# A helical minibinder against a Mycobacterium kubicae sensor domain-containing protein

The starting design was a helical minibinder of 65 residues that lay against loops and a strand of its target, a sensor domain-containing protein from Mycobacterium kubicae.

Target sequence: MTNDQRPLALITAATVLSALSSAACGPGGTDQNSALVSDLKIKIPESATDINADTSALQSNLHFLLPNDQWRPYAATYYPGETPTQRPLAELTDSAPPPCFPSQRNDAALITRTISDIIQFRNTNMHARRVITIIPDCQPGRTYVQWSLSRPS

Starting binder: EEYRMLDELREDPNLYRDFRDFVRRYRENGGRMSPEDRDLYNFFREYLRSESPEYAREFEEYLRQ

A model of the two together, with the target as the first chain:
Amino acid sequence: MTNDQRPLALITAATVLSALSSAACGPGGTDQNSALVSDLKIKIPESATDINADTSALQSNLHFLLPNDQWRPYAATYYPGETPTQRPLAELTDSAPPPCFPSQRNDAALITRTISDIIQFRNTNMHARRVITIIPDCQPGRTYVQWSLSRPS
Amino acid sequence: EEYRMLDELREDPNLYRDFRDFVRRYRENGGRMSPEDRDLYNFFREYLRSESPEYAREFEEYLRQ
């Protein structure tokens, strides 16, 4: 029944409403995600799913899933022309993200891709290390993306 | 005496929780700090100082309470 509508008028309105609905991630997660996103100086893409964050004074993490074809343009927004450091996920071991584990047992060695830089921490003269970690195809068709922010001691 | 640096920390509930836990450990241990707590002490001191030098002084005074 999806092919008999006049597509232009209704699709335009639905597209706007769909953009608003992505802001309805869980209440506690929404506030923490906004503060952490600001601290990381990033944006969470519209196609992101399974968004989770955990924060502490010395380290914060934000992770989500993307379609496999979207992680390269997303990472290039922040690190244009950079080649990620690649390591097999098995070398990183006990911290394997739950969505990548355990349904991926022995089917293929997943490869992590990591880039880091230093950013200013909020409005202070302190600096923080920002790291993106990417595990393509961590679930079939979906890529795990994690941002980490580690504050200097 | 009122500590304005506490109001600053309270604006970030996760930061304030870590601060309270740190102060509790610091006082319970007679001012001795594990390596992780030394990192937290340095972070809170520098964070508060970057907001106001008075907040860093308040922090040191608050630790001695």

Binder helix 2 ran along target residues T55 to A57. N14 hydrogen-bonded to T55, R17 and D18 bonded to the target backbone, and L15 rested on A57. Just before this helix, the binder's D12 formed a salt bridge with target R122.

On binder helix 3, F43 sat among target A57, L58, F121, M126 and R151, while Y47 lay against F121 and hydrogen-bonded to R122. The binder's D39, L40, E46 and S50 met target S153, L58, M126 and T124, respectively.

All structures and binding effects described here were computed, not measured. Each mutant was compared with the template, meaning the best design up to that point.

## The start of helix 2 and the end of helix 3

For binding to the target, N14A was predicted to be beneficial. The asparagine had hydrogen-bonded to target T55, and the alanine simply packed against it. Alanine favors a helix and has no polar side-chain group to strip of water, which may have outweighed the lost bond. This mutant became the template.

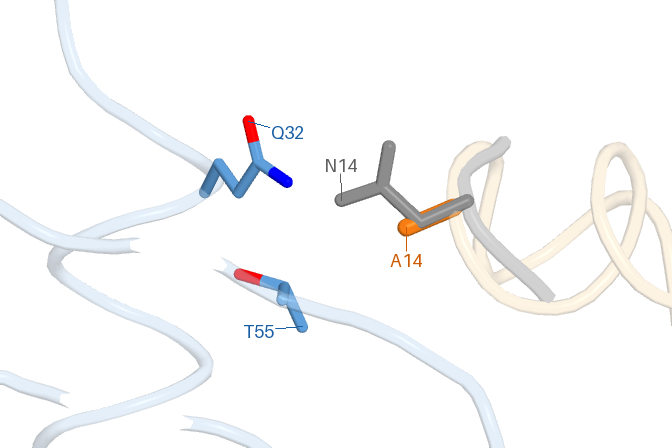
N14A beside target Q32 and T55, with the old side chain in gray, the new one in orange and target residues in blue. Here and below, any dashes link polar atoms that lie close in one sampled model; the discussion ignores those that don't recur across predictions.

When the binder took on E51Q, its predicted engagement with the target was enhanced. Both glutamate and glutamine only grazed target T124 from helix 3. The mutation removed a negative charge at the rim, but the contacts did not explain the gain. Q51 joined A14 in the template.

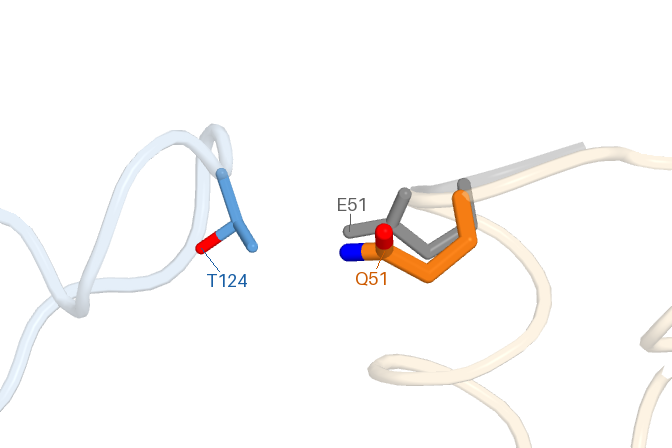
E51Q next to target T124.

With the reversion A14N, the computed affinity fell. The restored asparagine packed on target T55 without regaining its hydrogen bond, and the bonds from binder D39 to target S153 and from binder Y47 to target R122 disappeared. Alanine was thus favored with either residue at position 51, and it stayed.

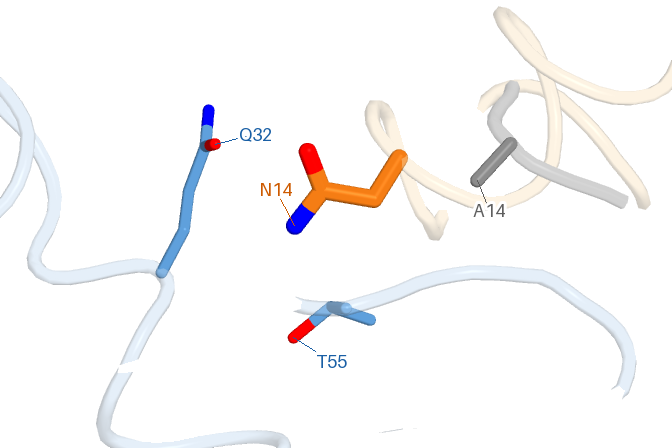
A14N beside target Q32 and T55.

Under L15K, the modelled affinity moved sharply downward. Leucine had rested on the methyl group of target A57, whereas the lysine mutant could not be placed on the target with confidence. A charged amine probably suited this nonpolar contact poorly, especially with the target's positive R122 nearby. The template kept L15.

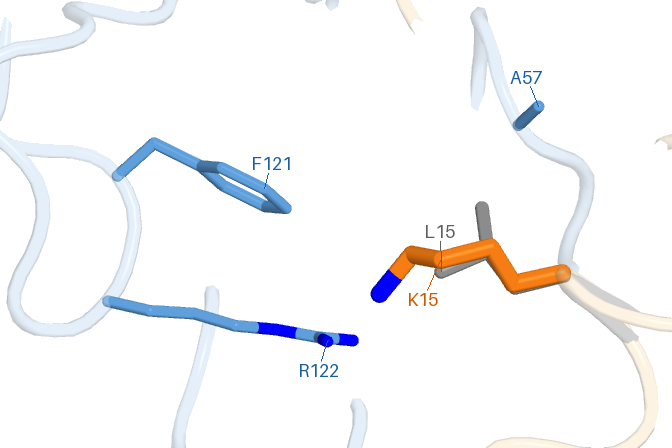
L15K laid onto the template's pose, with target A57, F121 and R122.

## The aromatic face of helix 3

The pair E46D/Y47F was predicted to be strongly detrimental to binding. In the template, Y47 packed on target F121 and M126 and hydrogen-bonded to R122; phenylalanine kept only the F121 contact. The shorter D46 still touched target M126, as E46 had. The missing hydroxyl and aspartate's weaker preference for helices were both plausible costs, but this mutant alone could not separate them. Neither mutation was kept.

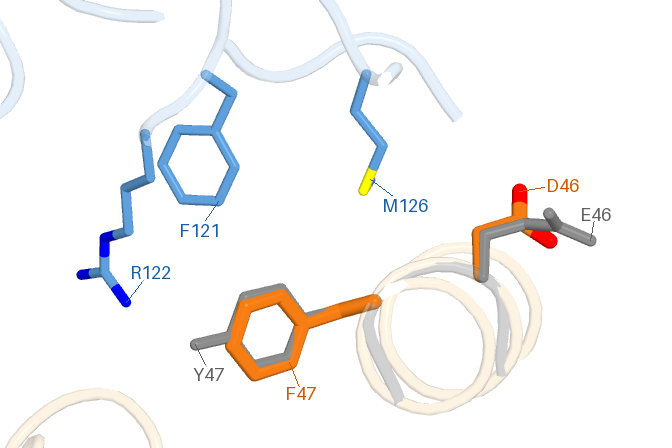
E46D/Y47F with target F121, R122 and M126, the old binder laid onto the new pose.

Once the binder carried Y47R, its engagement was expected to be severely impaired. No reliable pose emerged. Arginine removed the ring that had lain on target F121 and M126, and it likely put a positive charge beside target R122, the tyrosine's former hydrogen-bond partner.

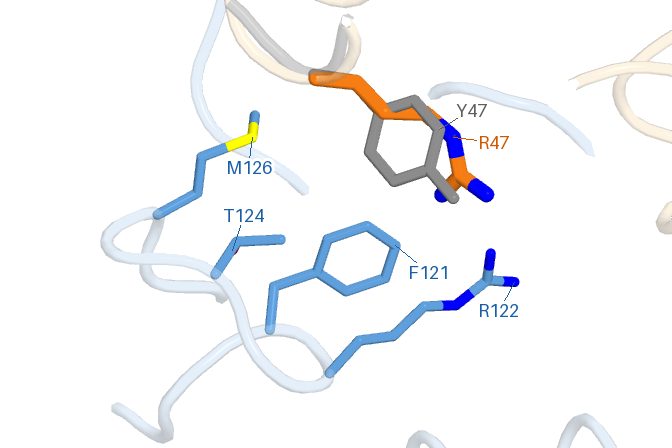
Y47R laid onto the template's pose, with target F121, R122, T124 and M126.

With Y47F alone, the predicted affinity fell. The ring still packed on target F121 and M126 and now touched T124, but it could not hydrogen-bond to R122. Binder F44 also lost a contact with target A57. The comparison suggested that the hydroxyl mattered, and, because the drop was smaller than for E46D/Y47F, that E46D had added a cost of its own in that pair. Y47 remained.

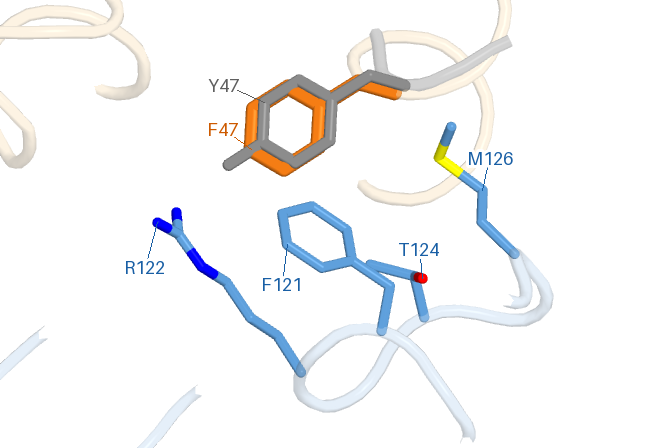
Y47F among target F121, R122, T124 and M126.

Under F43M, the computed affinity moved far downward. Phenylalanine had bridged target A57, L58, F121, M126 and R151, and the methionine mutant had no dependable placement. Methionine is also hydrophobic, so nonpolar character alone seemed insufficient. The site probably needed the shape of a flat, rigid ring.

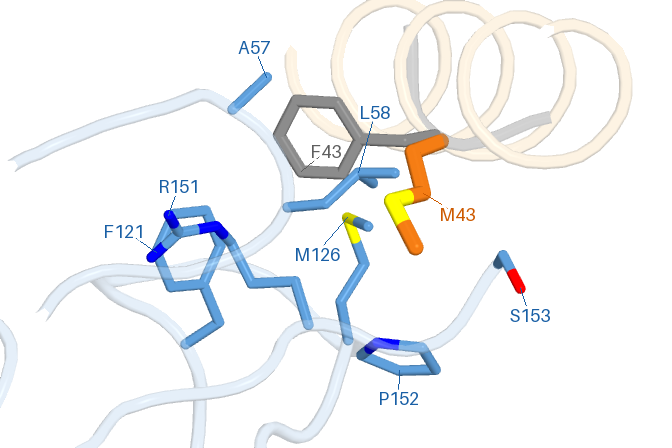
F43M laid onto the template's pose, with target A57, L58, F121, M126 and R151.

## Along helices 2 and 3

For target binding, R17W was predicted to be highly detrimental. On helix 2, the arginine had donated a hydrogen bond to the backbone of target T55. With tryptophan, the binding mode became uncertain. A bulky, rigid indole presumably could not reach that backbone as the long, flexible arginine had.

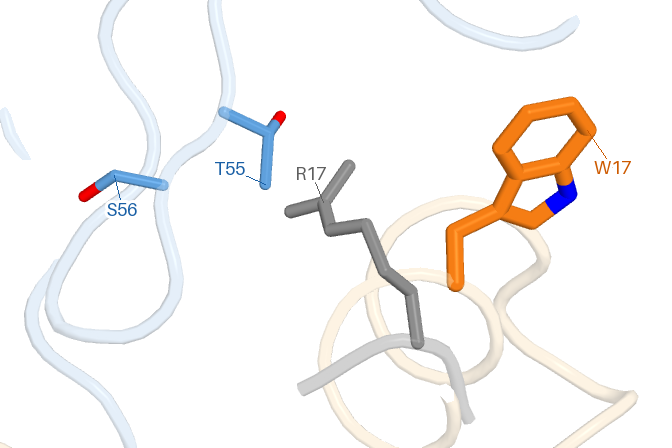
R17W near target T55 and S56.

When the binder took on F43Q, its modelled engagement was greatly impaired. No convincing complex was found. Glutamine offered a polar amide where the ring had covered a largely nonpolar patch around target L58, F121 and M126. Like methionine, it lacked the ring's broad face, and the template kept F43.

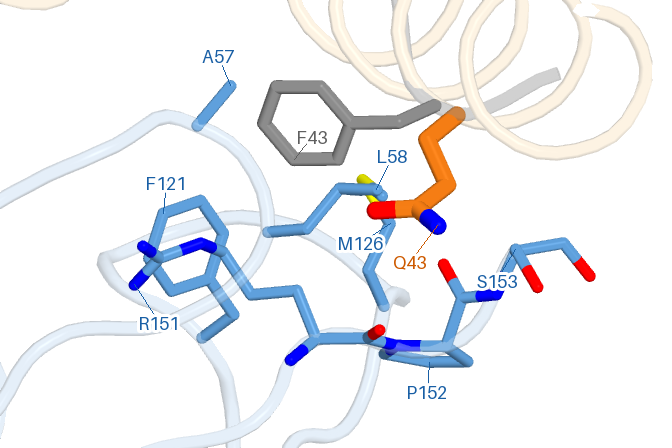
F43Q laid onto the template's pose, with target A57, L58, F121, M126 and R151.

With L15I/R49E, the predicted affinity rose substantially. Isoleucine packed on target A57 as leucine had, and position 49 on helix 3 made no lasting target contact before or after. Binder D39 even lost its hydrogen bond and packing with target S153. The branched isoleucine may have fitted better, or the charge reversal may have helped indirectly, but the contacts did not settle this and neither mutation was tried alone. Both entered the template, alongside A14 and Q51.

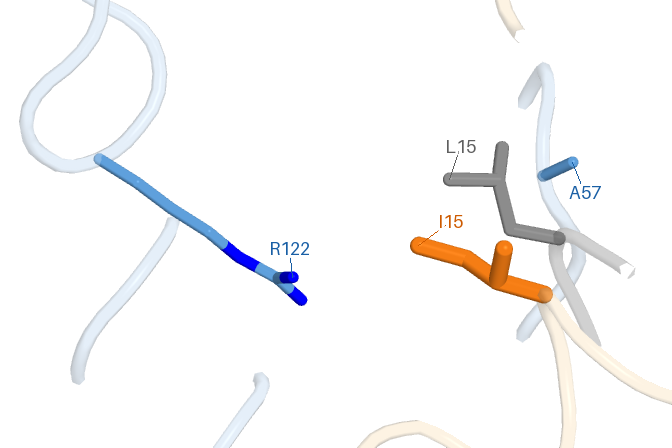
L15I, from the L15I/R49E mutant, beside target A57 and R122.

Under E11D/Y47E, the expected affinity moved steeply downward. The mutant had no trustworthy pose. E11, on helix 1, had made no stable target contact, while Y47 had engaged target F121, M126 and R122. Glutamate might in principle have paired with R122, but it offered no ring for the nonpolar neighbors. That fitted the other results at position 47, although E11D could have contributed.

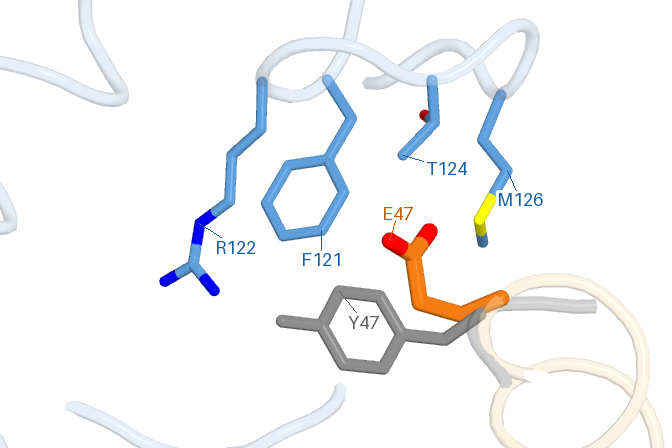
Y47E, from the E11D/Y47E mutant, laid onto the template's pose with target F121, R122, T124 and M126.

## Helix 1, the following loop and the main binding face

By itself, E11L was predicted to be very detrimental to binding. The glutamate had held no steady contact with the target, yet the leucine mutant could not be positioned reliably. No lost contact accounted for this. The result was a reminder that a residue need not touch the target to matter in a prediction.

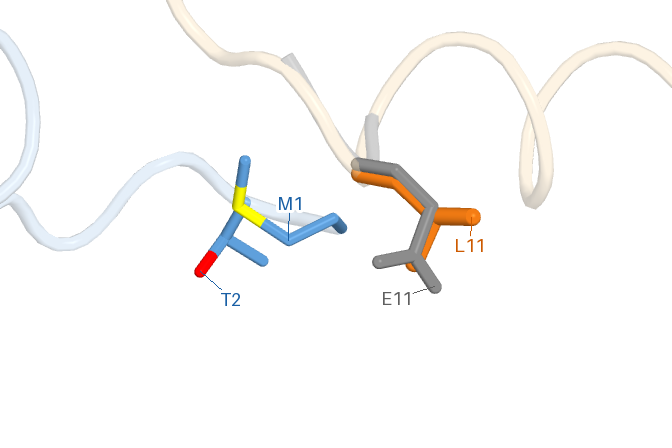
E11L laid onto the template's pose, with target M1 and T2.

With E46K/Y47K in the binder, engagement was expected to be badly impaired. The complex was left without a well-defined pose. E46 had packed on target M126, and Y47 had contacted F121, M126 and R122. The lysines removed the ring and probably brought positive charge close to target R122, though their separate effects were unknown.

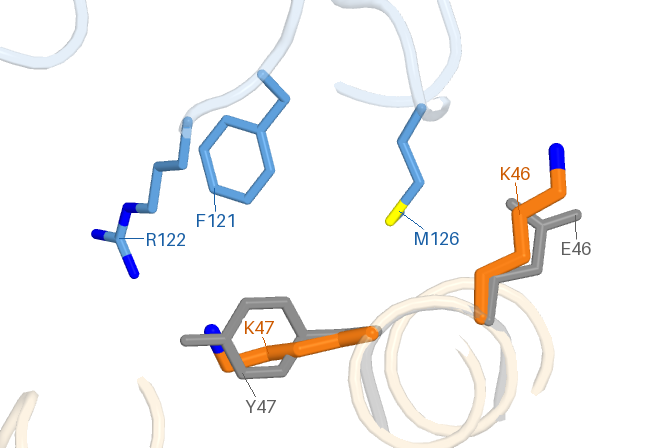
E46K/Y47K laid onto the template's pose, with target F121, R122 and M126.

With E11K/R17W, the computed affinity fell a long way. The mutant gave no credible placement, and it lacked the arginine that had bonded to the backbone of target T55. R17W alone had been very costly in an earlier template, so it may have sufficed here. The lysine at position 11 did not rescue it, and its own effect was unresolved.

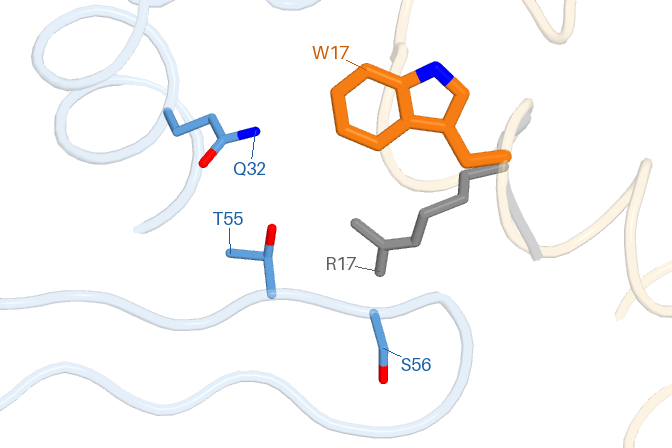
R17W, from the E11K/R17W mutant, laid onto the template's pose with target Q32, T55 and S56.

Under D18E/F43W, the modelled affinity moved markedly downward. Its pose, too, was unreliable. On helix 2, D18 had packed on target A57 and hydrogen-bonded to its backbone, while F43 had occupied the adjoining patch. Both replacements kept the chemical class but added size, so either could have overshot a close fit.

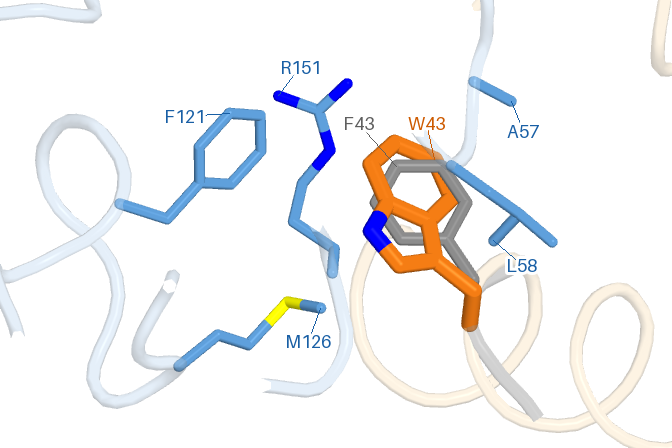
F43W, from the D18E/F43W mutant, laid onto the template's pose with target A57, L58, F121, M126 and R151.

For binding, D12E/D39H was predicted to be strongly detrimental. In the template, the loop residue D12 formed a salt bridge with target R122, and binder D39 only brushed target L58. The mutant could not be confidently placed. A longer acid may have disturbed the geometry around the salt bridge, but the histidine could not be ruled out as a cause.

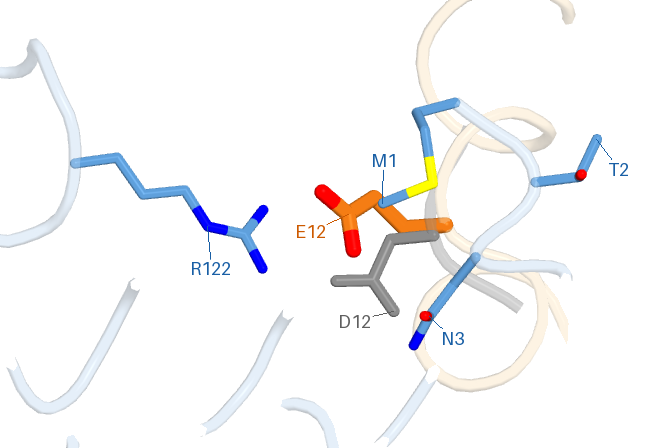
D12E, from the D12E/D39H mutant, laid onto the template's pose with target M1, T2, N3 and R122.

When the binder took on D12E/E46Q, its predicted engagement was heavily impaired. E12 kept the salt bridge to target R122 but came close to a like charge, the target's own D39. Q46 still packed on target M126. Binder D39 and N42 gained packing on target S153, while binder A14 and R17 lost their contacts with T55. This suggested that the binder had shifted at the expense of helix 2, although neither mutation could be blamed individually. The template was unchanged.

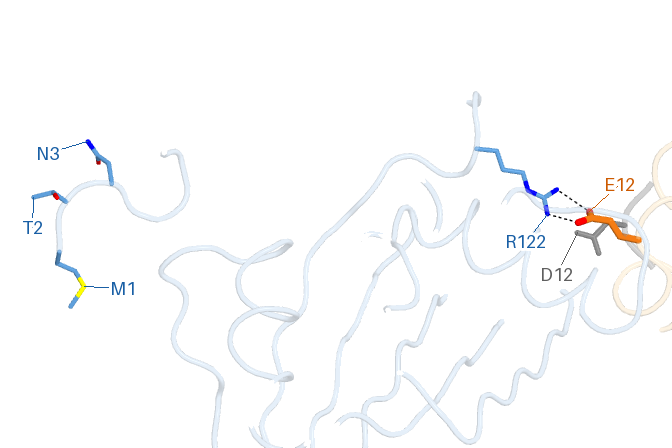
D12E, from the D12E/E46Q mutant, near target M1, T2, N3 and R122.

With E8V, the predicted affinity stayed about where it was. Neither side chain at this helix 1 position made a persistent target contact. Binder D12 now lay near the like charge of target D39 with no evident net cost, so that proximity alone was a doubtful explanation for the previous result. The mutation was not carried forward.

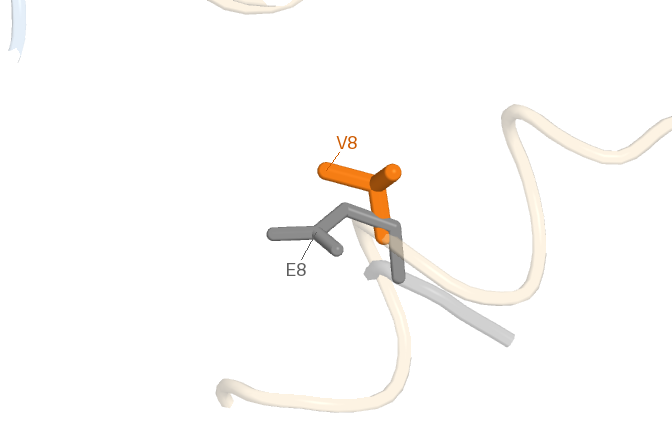
E8V, with no target residue close enough to be drawn.

## What the target wanted from a binder

The best design overall was the template carrying N14A/L15I/R49E/E51Q. It was predicted to bind far better than the starting design, and its interface was modelled with confidence.

Final binder: EEYRMLDELREDPAIYRDFRDFVRRYRENGGRMSPEDRDLYNFFREYLESQSPEYAREFEEYLRQ

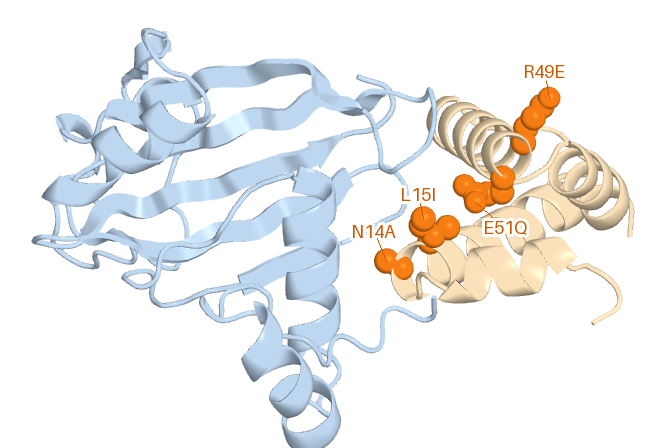
The whole final complex, with the target in pale blue, the binder in pale orange and the side chains that differ from the start as orange spheres.

The predictions favored a pair of aromatic residues on binder helix 3. Phenylalanine at 43 spanned target A57, L58, F121, M126 and R151. Tyrosine at 47 supplied a ring for target F121 and M126 and a hydroxyl for R122. Around them, binder L40, F44, E46 and S50 packed on target L58, A57, M126 and T124, respectively.

On helix 2, they favored a small alanine at 14 against target T55, an aliphatic residue at 15 against A57, and arginine at 17 to reach the backbone of T55. Binder D18, bonded to the backbone of target A57, and D12, paired with target R122, were best left alone, although both were changed only in double mutants. At the margins, Q51 was preferred, as was E49 in company with I15.

The changes to avoid, by these predictions, were flexible side chains at 43, loss of the ring or hydroxyl at 47, lysine at 15 and tryptophan at 17. Every mutant altered at 11 or 46 also fared poorly, though mostly with a second mutation present. The improvements came from modest changes around the aromatic pair, with that pair and the bonds to the target backbone left intact.